Side-chain replacements in a minibinder against a DUF6950 domain-containing protein

The site on this DUF6950 domain-containing protein from Sphingomonadales intersperses hydrophobic side chains with charged ones, mostly arginines. A binder must therefore cover nonpolar surface while offsetting the cost of stripping water from nearby charges. The binding effects and structures described here, however plausible, are computed and have not been measured.

Target sequence: MTRHHDWETRLGAYLRECRDVPFAWGKHDCCTFVGGAVLAMTGVDHIAAFRGHYRTARGAARALRRFGRGTLVKTVTSKAKPIKVALAQRGDVVLVDDGQGGEAVAIVLGAFAVGVGAHGDQEGLIKIERAAWRRAWRVN

Starting 84-residue minibinder: SKKEETAAGVKAIFNANGRITDAQTDFLIQAVKDGQPLNEVDVFIIMFFMDKKSKKRYELLKTIINSPAQDKAVKKLSKKILQE

The two are predicted to dock like this:
Amino acid sequence: MTRHHDWETRLGAYLRECRDVPFAWGKHDCCTFVGGAVLAMTGVDHIAAFRGHYRTARGAARALRRFGRGTLVKTVTSKAKPIKVALAQRGDVVLVDDGQGGEAVAIVLGAFAVGVGAHGDQEGLIKIERAAWRRAWRVN
Amino acid sequence: SKKEETAAGVKAIFNANGRITDAQTDFLIQAVKDGQPLNEVDVFIIMFFMDKKSKKRYELLKTIINSPAQDKAVKKLSKKILQE
Repeated sequence: MTRHHDWETRLGAYLRECRDVPFAWGKHDCCTFVGGAVLAMTGVDHIAAFRGHYRTARGAARALRRFGRGTLVKTVTSKAKPIKVALAQRGDVVLVDDGQGGEAVAIVLGAFAVGVGAHGDQEGLIKIERAAWRRAWRVN
Repeated sequence: SKKEETAAGVKAIFNANGRITDAQTDFLIQAVKDGQPLNEVDVFIIMFFMDKKSKKRYELLKTIINSPAQDKAVKKLSKKILQE
């Protein structure tokens, strides 16, 4: 898979569409947001099987076992090549510490990544500083 | 060429770690005045990364809006951000 020629324009349009969307497990959460960003950039929907199949955090964990590779890290690694965090560039995926002992994914914009809050208590897209990035994957 | 150097400079600023400085913002303002196109991701970086109360952020967004080189989507997003 490779990014569309105009992948930055498509990513921007996607981010604009997501800006005011409320949190909803299986519809607009950290994973479906990042999957939608990758779909916008590449045309590949890695999370098609997940959409609408869970409505809770526990359901999301079950969906990773049912439709993924059991964990968030293993599932993303099955879809994209791991890279050093320092090499992450605009459009790449990062794993971030959610501040509560859990993990979430976000999309790199440059100086920071954007994501959806892991617990839905934060409105809109959130900024995630590089200090919180723990793993990265190249989106091609 | 100067156009290529300006485009690289703009890309470097938006992709760099850390805050966008006043000097970097002045470079961006001049680049937009000189016809350098931006994309919506760049505008999201301006929205999230620059201080909402910054006069330079306001000037940059106004410069983008008034630039004939910018796509309608870029201008529309910049206008929405200024209204917030």

Target residues are always labelled as such, and all others belong to the binder. Each mutant is made from, and compared with, the working design, which is the best design so far and initially the starting sequence.

Mutant 1. N15->Q/T25->I alters N15 in helix 1, which grazes target R90, L109, G110, A111 and R130, and T25 in helix 2, which has no persistent target contact. Relative to the working design, the pair makes the predicted interaction much weaker. No reliable bound arrangement emerges, and the effects of the replacements cannot be separated.

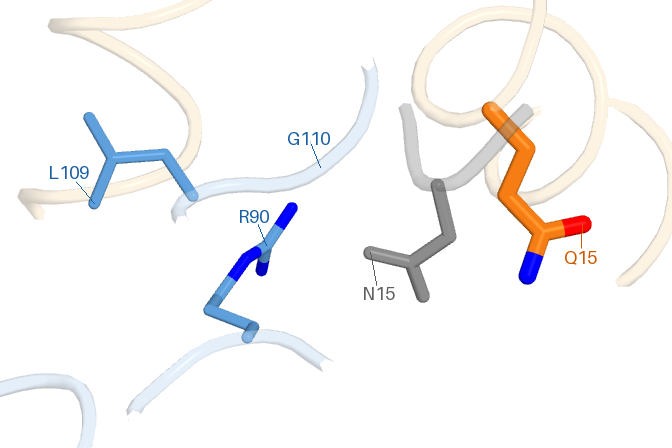
N15->Q near target R90, L109 and G110, with the old side chain gray, the new one orange and target residues blue. Throughout, dashed lines are the polar contacts of just the one model drawn; some don't hold up in repeat predictions, and the text doesn't count them.

Mutant 2. M47->R changes a helix 3 methionine that brushes target R19. The replacement is predicted to hurt binding. The complex cannot be modelled with confidence, but repulsion between the new arginine and target R19 is a plausible cause.

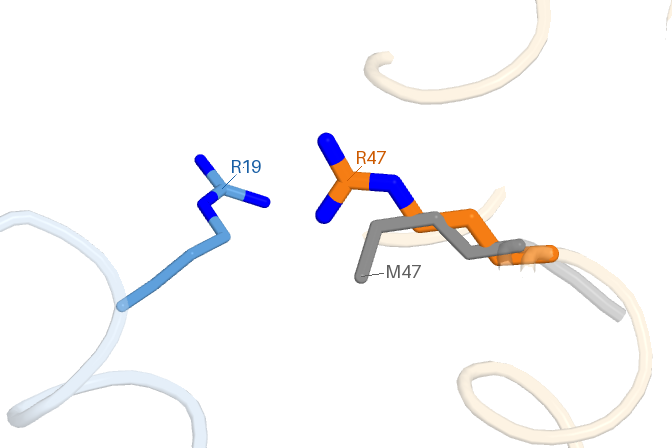
M47->R beside target R19.

Mutant 3. F44->D replaces a helix 3 ring that rests against target L15, R16 and R19. The predicted outcome is a large loss of affinity, with no dependable placement of the binder. Despite the nearby positive charges, this patch probably needs nonpolar cover for the leucine and the arginine stems, which a short carboxylate cannot supply.

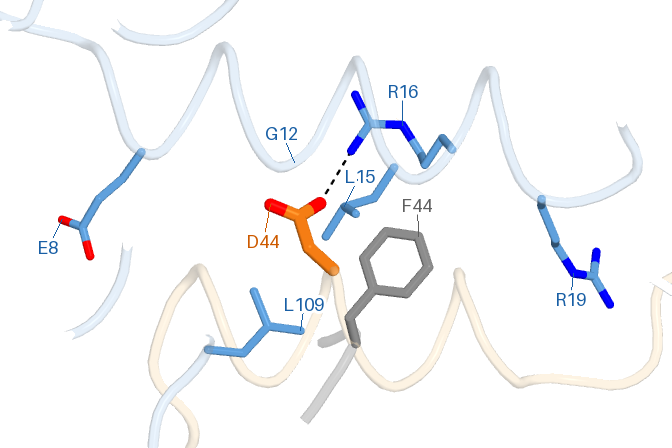
F44->D with target G12, L15, R16, R19 and L109.

Mutant 4. N39->Y/E40->Q changes loop residue N39, hydrogen-bonded to target E8, and helix 3 residue E40, which lies against target G12 and forms a salt bridge with target R16. Predicted affinity stands below that of the working design. The bound geometry is uncertain, and disruption of either polar contact could contribute.

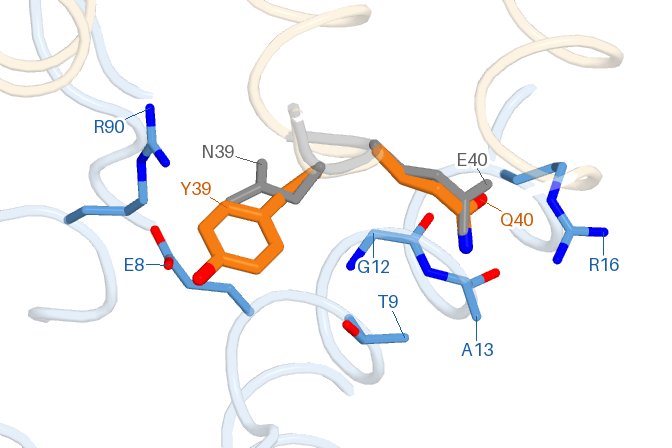
N39->Y/E40->Q laid onto the earlier design's pose, with target E8, G12, R16 and R90.

Mutant 5. E40->L exchanges the glutamate that pairs with target R16 for a nonpolar residue. It makes the modelled interaction neither appreciably stronger nor weaker, and is not retained. L40 contacts target G12 and A13, while F49 gains contact with target K127. Nonpolar packing may compensate for the missing salt bridge.

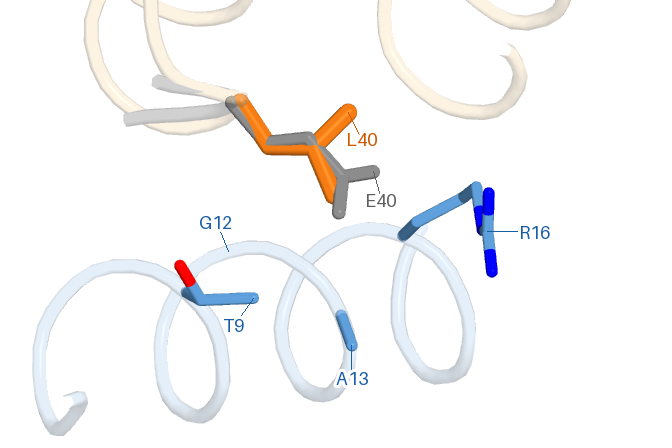
E40->L with target T9, G12, A13 and R16.

Mutant 6. N17->E changes a loop asparagine that lies against target R130 and hydrogen-bonds to it. The replacement greatly helps predicted binding and enters the working design. E17 keeps the packing and forms a salt bridge with target R130, suggesting that this arginine prefers a charged partner to a neutral amide.

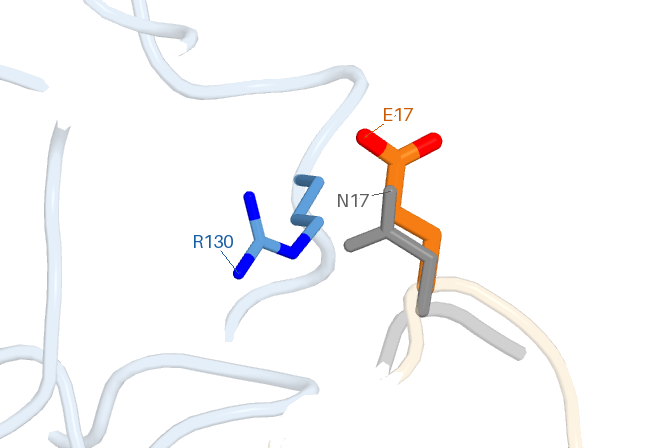
N17->E beside target R130.

Mutant 7. V41->E/M47->D alters helix 3 at V41, which nestles against target L11, R90 and L109, and at M47, on the fringe of target R19. A large loss of affinity is predicted, and no trustworthy complex results. Burying a charge among the target's leucines is a likely penalty, although D47 may also contribute.

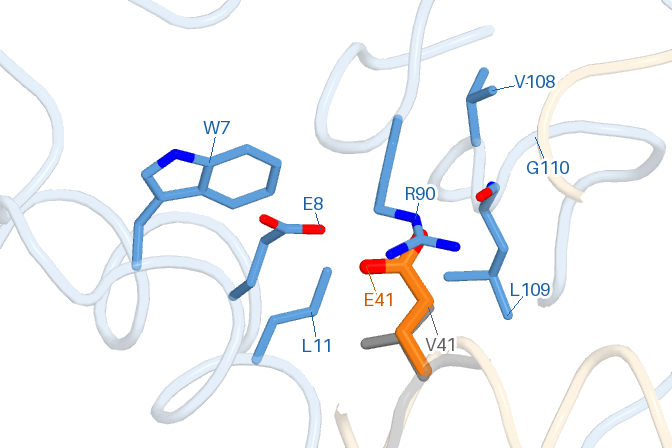
V41->E laid onto the earlier design's pose, with target E8, L11, R90 and L109.

Mutant 8. E40->K reverses the charge of the residue that contacts target G12 and pairs with target R16. Computed affinity falls far below that of the working design, and the binder's placement is unresolved. Because leucine is tolerated here in the starting sequence, repulsion from target R16 is a likelier explanation than loss of the salt bridge alone.

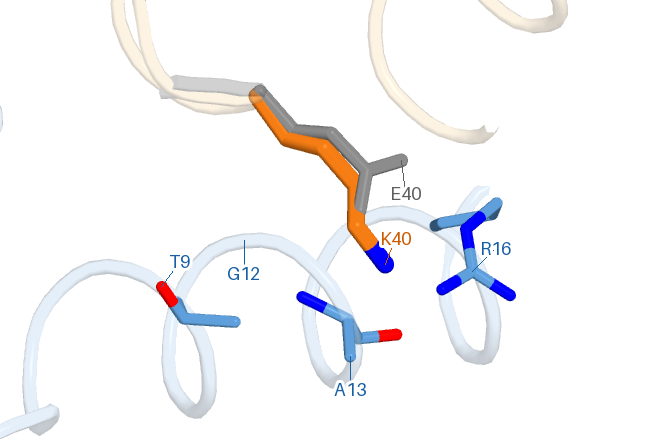
E40->K laid onto the earlier design's pose, with target T9, G12, A13 and R16.

Mutant 9. E40->K/F48->A combines that reversal with truncation of F48 in helix 3, which contacts target V114, L125 and K127 and has a backbone hydrogen bond with the last. The pair makes the predicted interaction much weaker, leaving no reliable structure. K40 alone is already very costly, so the contribution of the ring remains unknown.

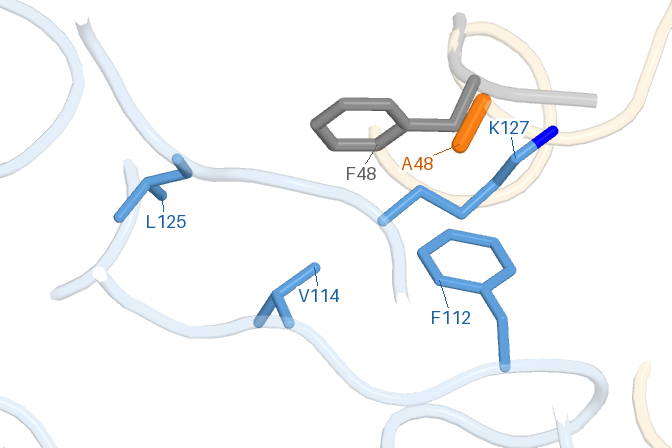
F48->A laid onto the earlier design's pose, with target F112, V114, L125 and K127.

Mutant 10. E40->D/M47->Y shortens the acidic partner of target R16 and enlarges the residue skimming target R19. Together they severely hurt predicted binding. D40 keeps the salt bridge but no longer packs against target R16, and Y47 leans on target R19. F48 loses its contacts with target V114 and K127, which may outweigh new packing elsewhere, but neither replacement can be singled out.

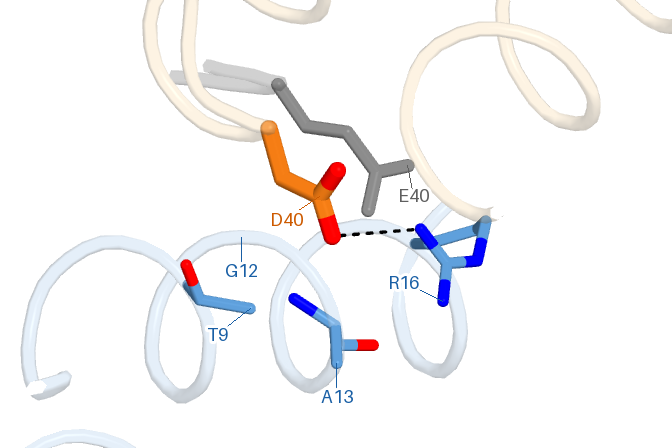
E40->D with target T9, G12, A13 and R16.

Mutant 11. V41->I adds a carbon to the side chain seated against target L11, R90 and L109. The predicted outcome is essentially unchanged affinity, and valine stays. I41 keeps those contacts and also reaches target E8 and G12. The pocket apparently accepts a similar branched residue without rewarding the extra contact.

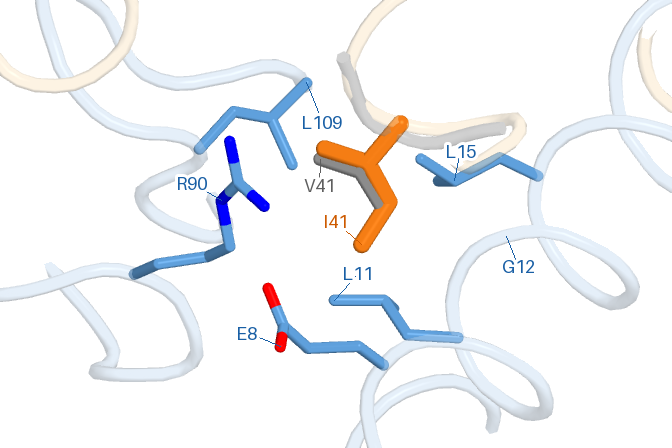
V41->I with target E8, L11, G12, R90 and L109.

Mutant 12. K80->R/I81->M alters helix 5, where K80 forms a salt bridge with target D20 near the like-charged target R19, and I81 scarcely reaches that arginine. Expected affinity stands far below that of the working design. Both new residues contact target R16, which brings R80 close to another positive charge, and the bridge to target D20 disappears. This exchange, with diminished packing by E40, V41 and F44, may explain the pair's effect.

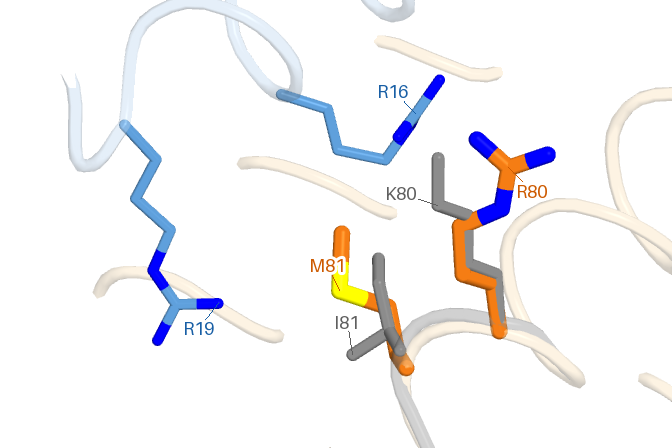
K80->R/I81->M with target R16 and R19, the old binder laid onto the new pose.

Mutant 13. A73->L enlarges a helix 5 residue with no lasting target contact. It makes the computed interaction much weaker. L73 also stays off the target, yet helix 3 contacts rearrange: E40 and F44 lose packing against target R16, and V41 trades target L109 for target E8. The added bulk may act indirectly, by disturbing how the binder's helices fit together.

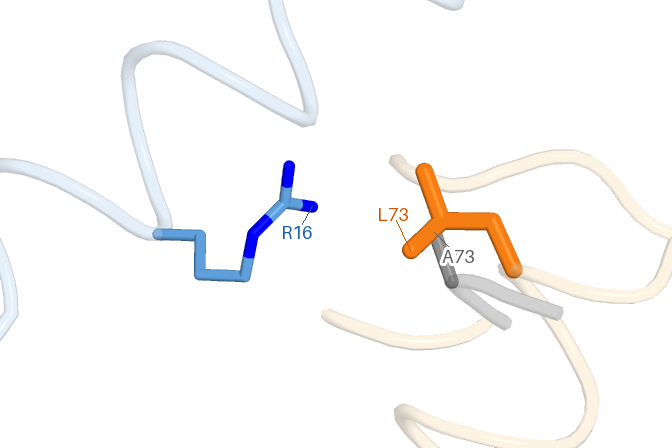
A73->L with target R16.

Mutant 14. F14->L changes a helix 1 residue whose backbone hydrogen-bonds to that of target A111. The replacement greatly hurts modelled binding. L14 only grazes target F112, and the binder shifts, so that E17 loses packing against target R130 and E40 leaves target R16 for target T9. The ring probably helps hold the backbone in position.

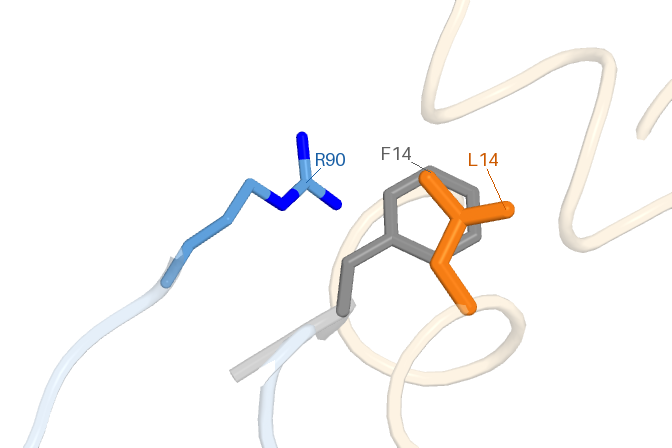
F14->L with target R90.

Mutant 15. R19->N/I45->S changes the binder's own R19, a loop residue that pairs with target E129 but lies near the positive target K127, and I45 in helix 3, which contacts target L109. The predicted outcome is a gain of affinity, and both replacements join the working design. N19 hydrogen-bonds to target K127 and S45 to target R90, although D42 now sits near the like-charged target E8. Relief of repulsion at the lysine and the new hydrogen bonds are plausible causes, but their shares are unknown.

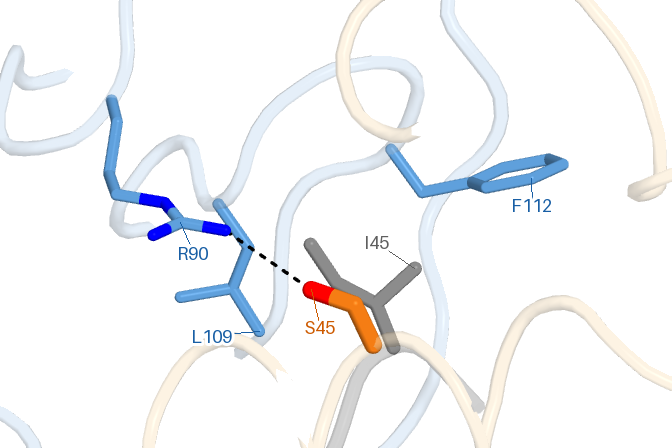
I45->S with target R90, L109 and F112.

Mutant 16. V41->M puts a longer, flexible chain where valine meets target L11, R90 and L109. Predicted affinity drops far below that of the working design. M41 additionally touches target E8, G12 and L15, so the contacts do not readily explain the loss. A compact, branched shape may fit with less strain.

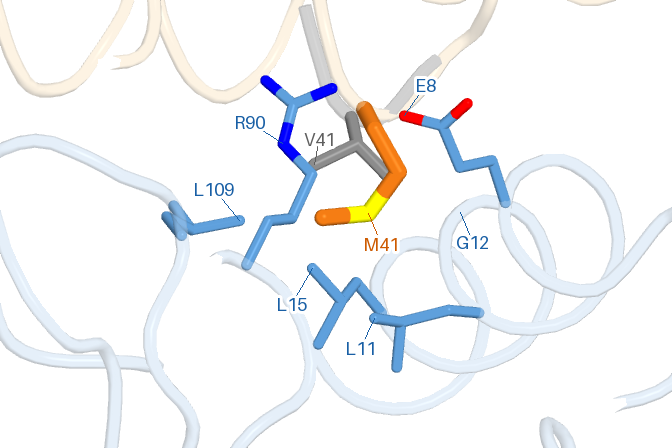
V41->M with target E8, L11, G12, L15, R90 and L109.

Mutant 17. F49->G removes a helix 3 ring lying on target A111 and F112. It makes the predicted interaction stronger and is carried forward. G49 has only marginal contact with target F112 and K127, which does not account for the gain. The ring may crowd this edge of the interface.

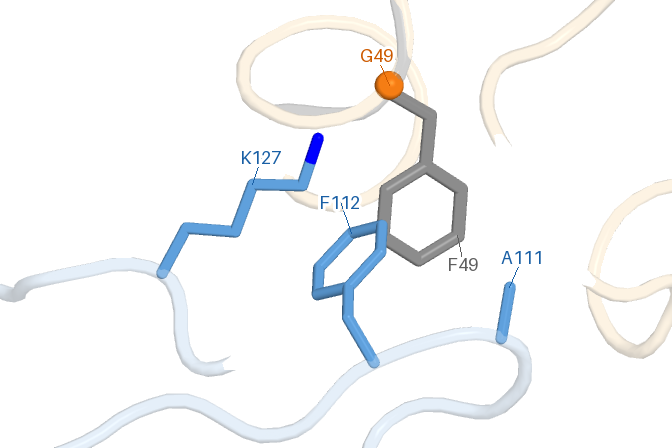
F49->G with target A111, F112 and K127.

Mutant 18. V41->Y places an aromatic ring in valine's seat against target L11, R90 and L109. The replacement is computed to hurt binding. Y41 also reaches target W7, E8 and L15 and hydrogen-bonds to the backbone of target G91 and V108, while F48 exchanges target F112 for target L109. Accommodating the ring may cost more than these contacts return.

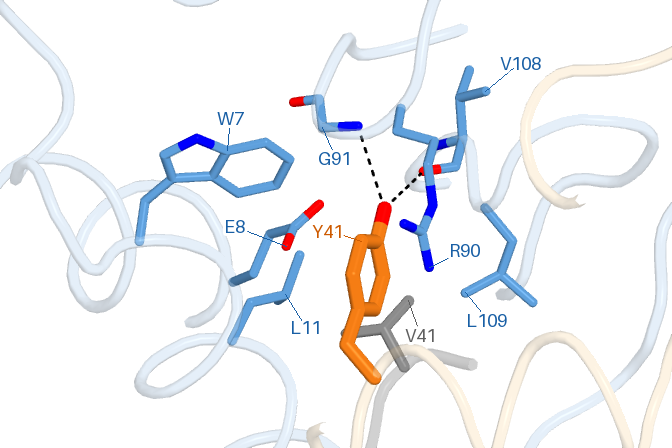
V41->Y with target W7, L11, R90, G91, V108 and L109.

The best design overall is mutant 17, which carries N17->E/R19->N/I45->S/F49->G. It is predicted to bind far better than the starting design, and its interface is modelled with confidence.

Final sequence: SKKEETAAGVKAIFNAEGNITDAQTDFLIQAVKDGQPLNEVDVFSIMFGMDKKSKKRYELLKTIINSPAQDKAVKKLSKKILQE

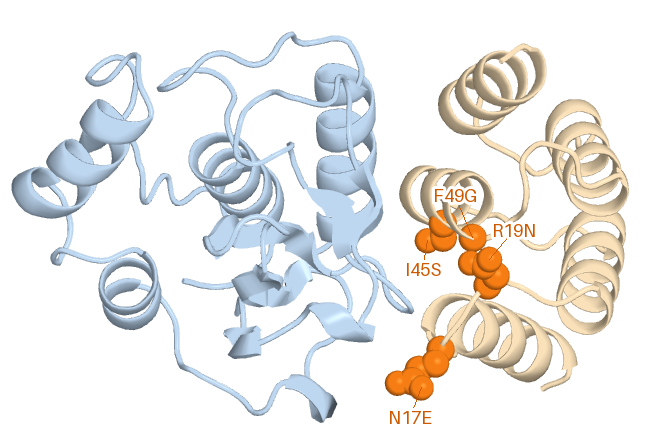
The whole final complex, with the target pale blue, the binder pale orange and side chains that differ from the start as orange spheres.

The predictions favor an interface centred on the nonpolar face of helix 3. Position 41 suits valine or isoleucine against target L11, R90 and L109, and F44 covers target L15, R16 and R19. F48 spans target F112, V114 and L125 through K127, although it is never varied alone.

Around this core, the predictions favor complementary polar residues. Glutamate is preferred at 17 beside target R130, though the final model shows packing there without the salt bridge. N39 hydrogen-bonds to target E8, while E40, D42, K80 and E84 pair with target R16, R90, D20 and R19, respectively. Leucine is also tolerated at 40 in the starting sequence. N19 and S45 are favored as a pair, and glycine is preferred to phenylalanine at 49.

The predictions argue against positive charge at 40 or 47, aspartate at 44, and methionine or tyrosine at 41, even where contacts increase. They also favor keeping F14 and the small A73, which appear to hold the binding surface in register.